Mutating an antibody Fv against an Ignisphaera DUF1922 protein

An isoleucine in a loop of the target, the DUF1922 domain-containing protein from Ignisphaera, offered both a hydrophobic side chain and a backbone open to hydrogen bonding. An antibody Fv was modelled against this residue and the surface around it. All structures and effects on binding described here came from computation, and none was measured.

Target sequence: MTLYAIIQCPKCKQYIAVREGSKTFRCPYCGTRNRLLDDSGKPILRIYMIVEGRRVPEVLAAIKSGKLSL

Starting Fv: VH: QVQLVQSGAEVKKPGASVKVSCKASGYNFLSDPIHWVRQAPGQGLEWMGTIVVLLGIINYAQKFQGRVSMTRDTSTSTVYMELSSLRYEDTAVYYCARVLKVKLPSGRYKNTGALGYWGQGTLVTVSS VL: QSVLTQPASVSGSPGQSITISCTGTSSDLGGNAIVSWYQQHPGKAPKLMIYEDSKRPSGVSSRFSGSKSGNTASLTISGLQAEDEADYYCFSSGSVPNIVFGGGTKLTVL

Folding the sequences together gives this model.
């Protein structure tokens, strides 16, 4: 079971999913490279929820449509 | 009027489980996350976890991982918290709470992360 | 587990102002963490007093104000009244699963 963190890109403000435990990521919308975790593994961006990978499309769709407010 | 009405007080023996209900009314049950918070006698508030009711997505506090189960029943607008393998230190008042949402200038709603509406609390006593 | 530090108690006289501190780390209070404050009278459920660091919900007196700077949040109560005597908790809605309350502060009005 692969878990994903739901976060907001700090540059373009789009909501995205990043594999749990990733220290860095690239936003698929704006291409910006960012850090998610500090050197000790603690988040430096807000993690709104942790979800299974199979649920990620459903979660992001609910956020985009406004059914789920973050 | 937004209301969160919890089930009544319970007395349990060590090793048992307890399931507390929280019935929501006066708002769209699916629209807001519900948090569970407990308070031992004379002690502070302790966050136990959250359920994103719309999708049934749950995140537990690390301390309770493995002993707590949060569920929802959309047909009755009710969330449940079940705590297993009860110990004397689990004696507490258990609260459900709904996140406060606010309307942004854009017209969209934002989840504030703050616990704006609280149930009346359910006392669970663990006693032999 | 509480990881946010509050003083165990504070006191003040009617009409005075008092400030309750709430100190954490960069991961649970600093950065993008959002702080709210709760008042709890004996035997009652907590009541939300401040959300998003400094905002008041409808129906909460303007005597209550909040702020956050660095890893410290503060609740200030001006014009202290007898009914303000209660327990006060800060709450950080940072990243799951690191959502946490402060240890609580008993406010006494003398």
């Amino acid at each position: 079971m692969t878990l994903y963190a739901i976060i907001q890109c700090p540059k373009c403000k789009q909501y995205i999913a990043v594999r749990e435990g990733s220290k860095t990521f690239r936003c698929p919308y704006c291409g910006t490279r960012n850090r998610l975790l500090d050197d000790s593994g603690k988040p430096i961006l807000r993690i709104y929820m942790i979800v299974e990978g199979r649920r990620v499309p459903e979660v992001l769709a609910a956020i985009k449509s406004g059914k789920l407010s973050l | 009027q937004v209301q969160l009405v919890q089930s009544g007080a319970e007395v349990k023996k060590p090793g048992a489980s307890v399931k507390v209900s929280c019935k929501a009314s006066g708002y769209n049950f699916l629209s807001d996350p519900i948090h569970w918070v407990r308070q031992a006698p004379g002690q502070g508030l302790e966050w136990m976890g959250t359920i994103v009711v719309l999708l049934g997505i749950i995140n537990y506090a690390q301390k309770f991982q493995g002993r707590v189960s949060m569920t929802r029943d959309t047909s009755t607008s009710t969330v449940y918290m079940e705590l297993s393998s009860l110990r004397y230190e689990d004696t507490a008042v258990y609260y459900c709470a709904r996140v406060l949402k606010v309307k942004l200038p854009s017209g969209r709603y934002k989840n504030t992360g703050a616990l704006g509406y609280w149930g009346q609390g359910t006392l669970v006593t663990v006693s032999s | 587990q509480s990881v946010l530090t509050q003083p165990a108690s504070v006191s003040g006289s009617p009409g005075q102002s008092i400030t309750i501190s709430c100190t954490g780390t960069s991961s649970d209070l600093g950065g993008n963490a959002i702080v709210s404050w709760y008042q709890q009278h004996p035997g009652k459920a907590p009541k939300l007093m401040i959300y998003e660091d400094s905002k008041r919900p409808s129906g909460v007196s303007s005597r209550f104000s909040g702020s956050k700077s660095g890893n410290t949040a503060s609740l200030t109560i001006s014009g202290l009244q007898a009914e303000d005597e209660a327990d006060y908790y800060c709450f950080s809605s940072g990243s799951v699963p690191n959502i946490v309350f402060g240890g609580g502060t008993k406010l006494t009005v003398l």

Residues are numbered sequentially along each chain, and antibody residues are marked heavy or light. At the start, light S95 and V96 in CDR-L3 held that isoleucine, target I47. In CDR-H2, heavy V52, L54, L55 and I57 covered a largely hydrophobic surface that included target M49, V51, V59 and L68. Each step was made on the working design, the best found up to that point.

In step 1, light I34G in CDR-L1 left predicted affinity about the same. The isoleucine had only grazed target R46, and glycine made no lasting contact, so there was apparently little to lose. The starting Fv remained the working design.

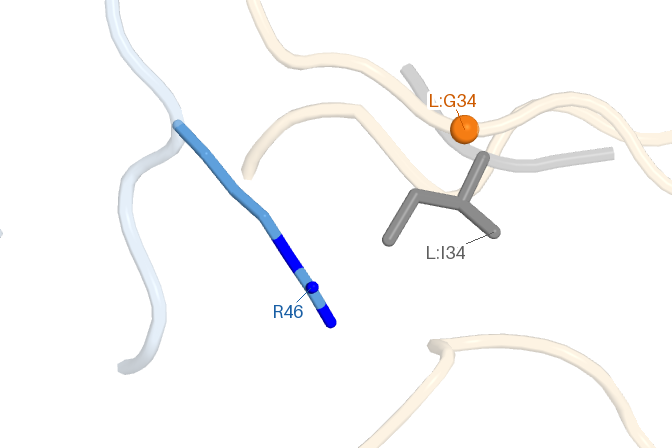
Light I34G beside target R46, with the old side chain gray, the new one orange and target residues blue. Here and below, any dashes link polar atoms that lie close in one sampled model; the text counts only contacts that most of the models share.

Step 2, light S93Y in CDR-L3, ranked level with the working design and was not kept. Serine had made a backbone hydrogen bond to target R46, whereas tyrosine merely brushed R46 and Y48. Light N32 and I34 picked up contacts with target R46, which may have offset the loss.

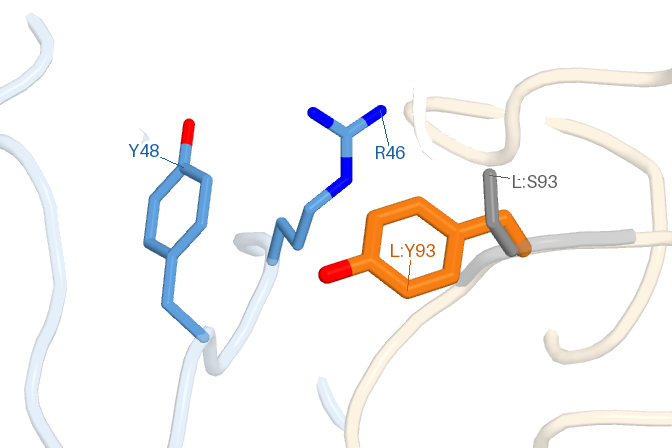
Light S93Y with target R46 and Y48.

Step 3 paired heavy V52D with light S95N, and predicted affinity hardly moved. Heavy position 52 traded target L68 for M49. The asparagine kept serine's contact with target P43 and its hydrogen bond to the I47 backbone, but lost the packing on I47, while the bond to the target L45 backbone passed to light N32. These exchanges may have balanced, and neither mutation was carried forward.

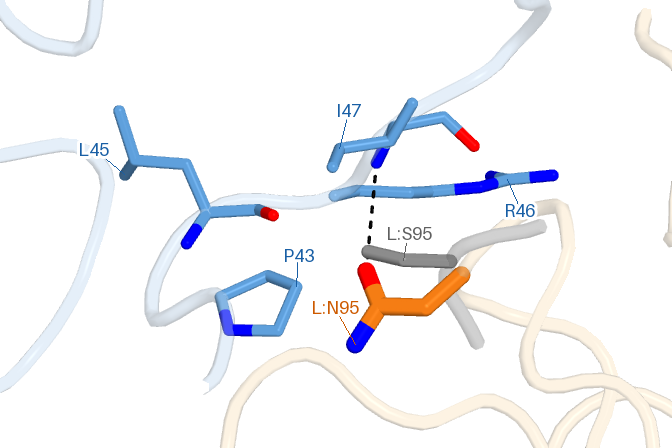
Light S95N with target P43, L45, R46 and I47.

In step 4, heavy V52M with heavy L55K ranked far worse and was discarded. Valine had rested on target L68, and leucine on E58 and V59 of the target helix, with a backbone hydrogen bond to R55. The variant could not be placed reliably, so its contacts were unknown. A lysine on a hydrophobic patch near target R55 could be unfavorable, but the methionine may also have contributed.

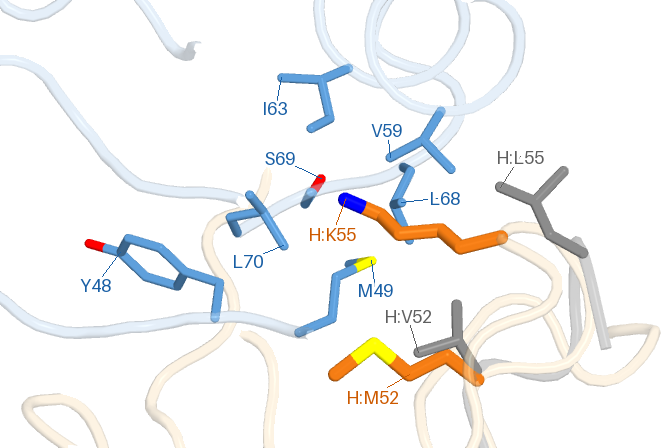
Heavy L55K and V52M laid onto the earlier design's pose, with target residues including M49, V59, I63 and L68.

Step 5 combined heavy V52I with light S93E, and predicted affinity decreased. Isoleucine reached target M49 as well as L68, and glutamate replaced serine's backbone bond to target R46 with packing and a salt bridge. However, heavy I57 and light V96 both came off target M49, and light V96 also left target I50. The lost packing may have outweighed the gains, and the pair was dropped.

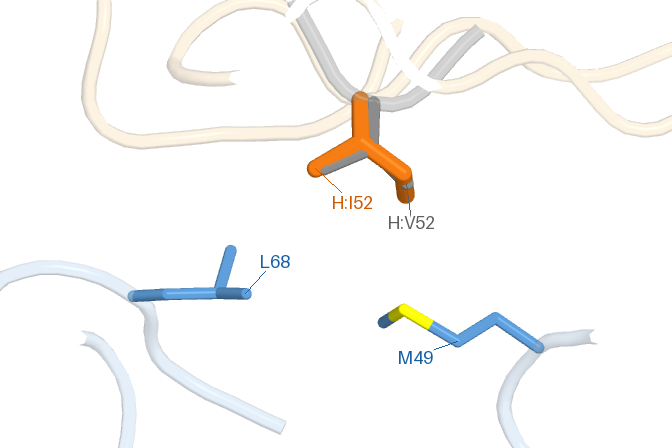
Heavy V52I with target M49 and L68.

In step 6, light G31R in CDR-L1 increased predicted affinity. Glycine had made no stable contact, while arginine formed a salt bridge with target D38, hydrogen-bonded to the P43 backbone and lay against I44. The added reach was one plausible cause, and the replacement of a flexible glycine was another. This variant became the working design.

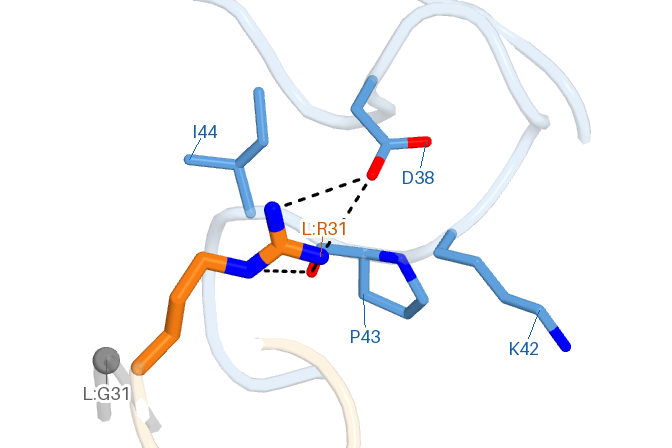
Light G31R with target D38, K42, P43 and I44.

Step 7 tried light S93E alone, and it ranked worse. Serine by now only skimmed target R46, and glutamate made a backbone hydrogen bond to it but no salt bridge, while heavy I57 lost contact with target R55. These contacts did not clearly explain the decline, but a nearby arginine was evidently no guarantee that an acid would help. Serine stayed.

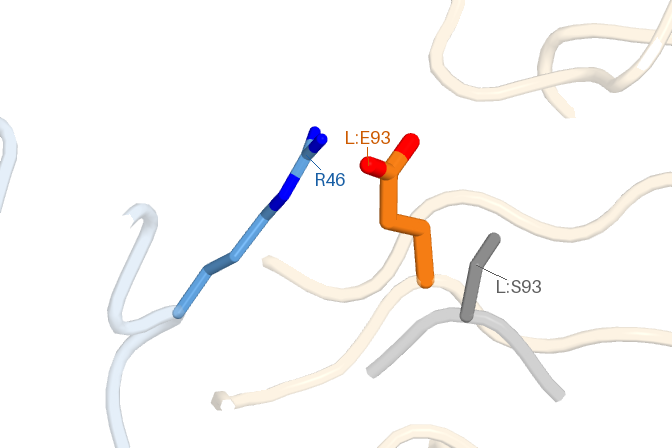
Light S93E beside target R46.

Step 8, heavy L54I with light S27A, was expected to make little difference to binding. Isoleucine kept leucine's contact with target K67 but not with L68, and alanine sat against target K42 as serine had. Both conservative changes preserved some packing, and neither was adopted.

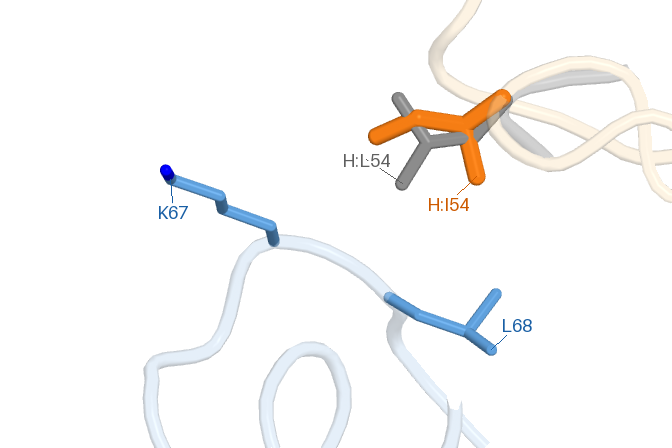
Heavy L54I with target K67 and L68.

In step 9, light V96N was expected to hurt binding and was set aside. Valine had shared a backbone-to-backbone hydrogen bond with target I47, which asparagine scarcely touched. Light S95 lost its own bond to that residue, and CDR-H2 lost packing on target I50 and V59. Valine's branched side chain favors an extended backbone, so it may have held the loop in shape for pairing.

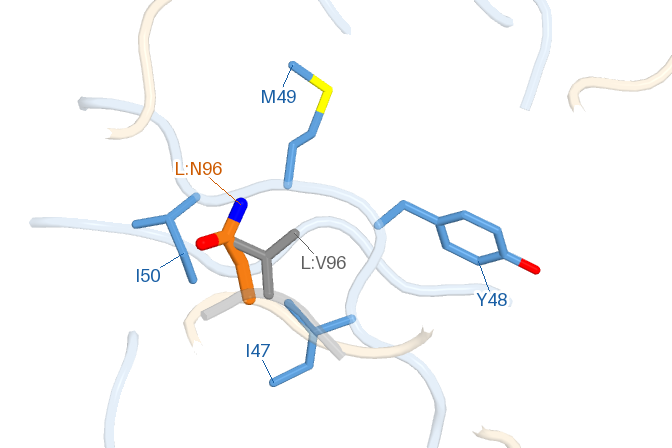
Light V96N with target I47, Y48, M49 and I50.

With heavy L54S in step 10, predicted affinity decreased. Leucine had lain against target K67 and L68, whereas serine found no steady partner. Since isoleucine had been tolerated in step 8, the position seemed to need enough hydrocarbon to reach this target loop. Leucine was retained.

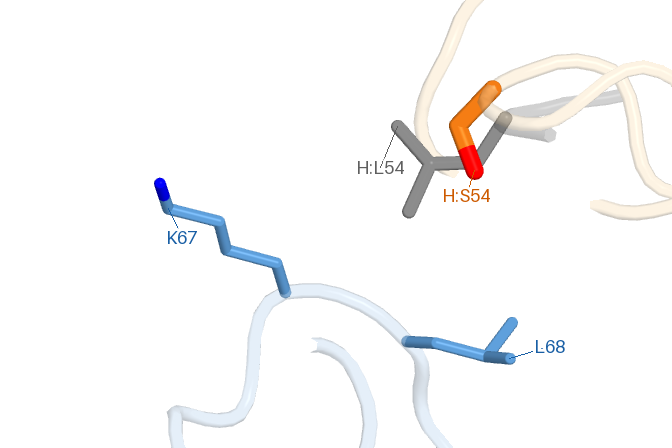
Heavy L54S with target K67 and L68.

Step 11, heavy L55F, ranked worse and was not kept. Phenylalanine preserved leucine's contacts with the target helix and added packing on R55 and A62. Yet heavy L54, I57 and N59 lost their packing on target L68, V59 and I50, respectively. The larger ring probably gained its contacts at the expense of the rest of CDR-H2.

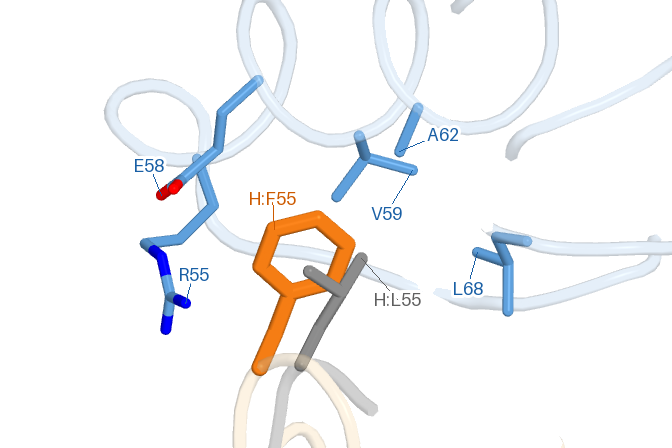
Heavy L55F with target R55, E58, V59, A62 and L68.

Step 12 joined light I34W to light S95G, leaving predicted affinity essentially unchanged. Tryptophan settled against target R46, which isoleucine had only grazed, while glycine gave up serine's hydrogen bond and packing with target I47. A gain may have cancelled a loss, though the two were not separated. The working design stayed as it was.

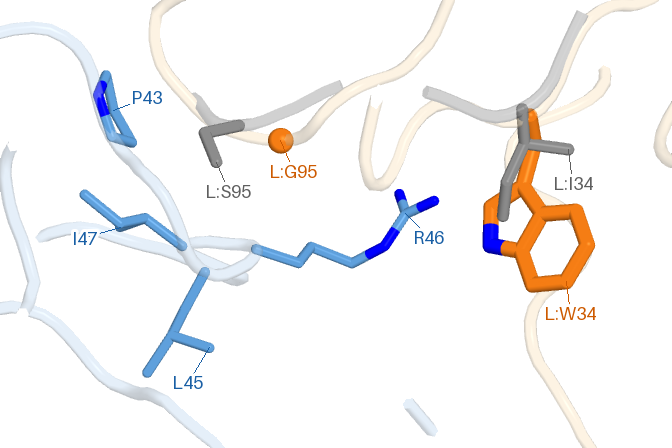
Light S95G and I34W with target P43, L45, R46 and I47.

In step 13, heavy L100P in CDR-H3 ranked better and entered the working design. Neither leucine nor proline had a steady contact with the target. Instead, light S93 gained a backbone hydrogen bond to target R46, and light V96 gained packing on target I47 and I50. Proline restricts the backbone, so it may have shaped CDR-H3 in a way that seated the neighboring CDR-L3 better.

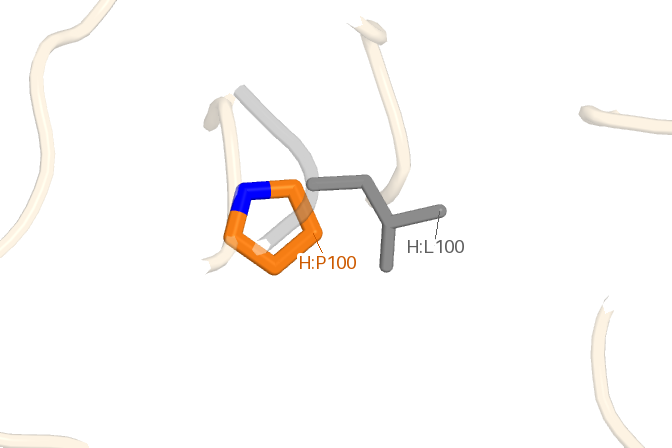
Heavy L100P, with no target residue close enough to be drawn.

Step 14, light R31V, ranked about the same, so arginine was retained. In this working design the arginine bonded to the target P43 backbone and touched I44, without the earlier salt bridge. Valine lost both contacts at no evident cost. This suggested that the gain in step 6 owed more to replacing glycine than to arginine's particular contacts.

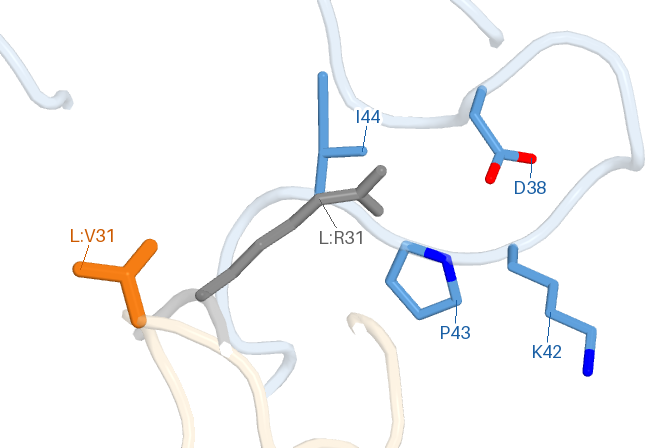
Light R31V with target D38, K42, P43 and I44.

In step 15, heavy V52F with light S95E was expected to hurt binding, and the pair was discarded. Phenylalanine touched target M49 where valine had touched L68. Glutamate stayed against target P43 but lost serine's hydrogen bonds to the L45 and I47 backbones, and light G94 and V96 lost contacts too. A loosened CDR-L3 was a likely cause, although neither mutation could be blamed alone.

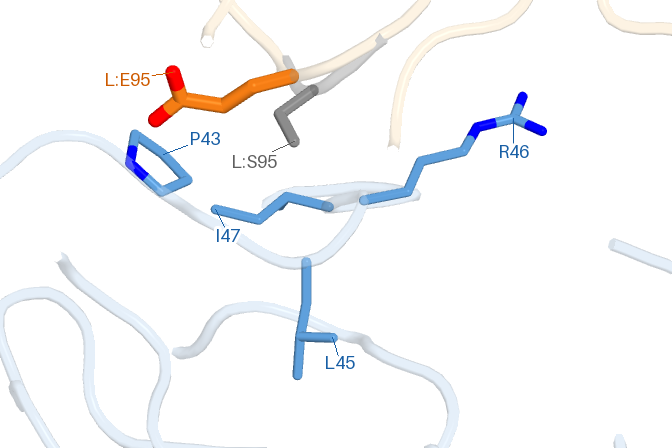
Light S95E with target P43, L45, R46 and I47.

Step 16 introduced heavy G56D and heavy I58P in CDR-H2, and predicted affinity increased. Neither original residue had a steady target contact. Afterward aspartate only brushed target R55, proline still had no partner, and light S95 lost its bond to the target L45 backbone, so the contacts did not explain the gain. A stiffer loop or attraction toward target R55 was possible. Both mutations were carried forward.

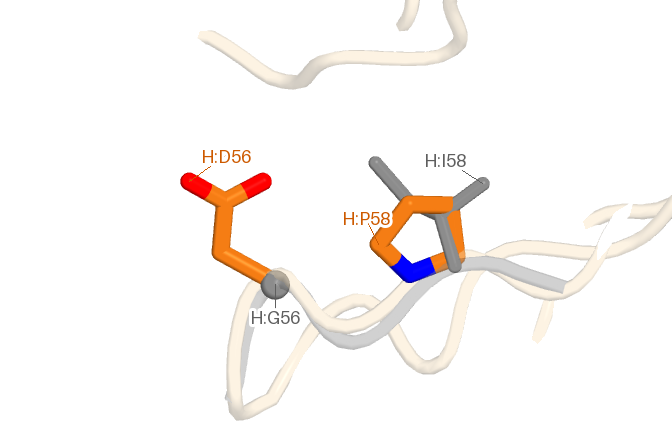
Heavy G56D and I58P, with no target residue close enough to be drawn.

The best design overall carried light G31R with heavy G56D, I58P and L100P. It ranked far better than the starting Fv, and its interface was predicted with confidence.

Final Fv: VH: QVQLVQSGAEVKKPGASVKVSCKASGYNFLSDPIHWVRQAPGQGLEWMGTIVVLLDIPNYAQKFQGRVSMTRDTSTSTVYMELSSLRYEDTAVYYCARVPKVKLPSGRYKNTGALGYWGQGTLVTVSS VL: QSVLTQPASVSGSPGQSITISCTGTSSDLGRNAIVSWYQQHPGKAPKLMIYEDSKRPSGVSSRFSGSKSGNTASLTISGLQAEDEADYYCFSSGSVPNIVFGGGTKLTVL

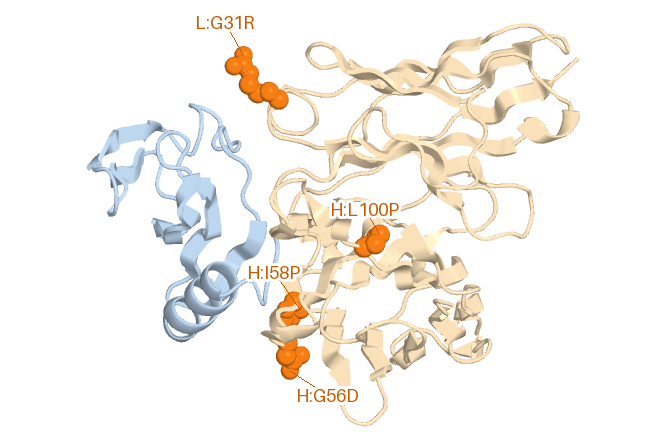
The whole final complex, with the target pale blue, the Fv pale orange and side chains that differ from the start as orange spheres.

For this target, the predictions favored a binder that paired with the loop around target R46 and I47 and covered the adjoining hydrophobic surface. Light S93, G94, S95 and V96 supplied the pairing, with valine preferred to asparagine at light 96 and a small or neutral polar residue accepted at light 95. Heavy V52, L54, L55 and I57 supplied medium-sized aliphatic side chains for target M49, V51, V59 and L68. Heavy N59 added a hydrogen bond to the target I50 backbone, and CDR-H3 met target S69 and L70.

The predictions disfavored glutamate at light 93, serine at heavy 54 and phenylalanine at heavy 55. Lysine at heavy 55, glutamate at light 95 and larger hydrophobic residues at heavy 52 were also suspect, though tried only in pairs. The favored changes left the main contact residues alone and altered nearby loop positions, replacing glycine or introducing proline, perhaps because this steadied the loops that carried the interface.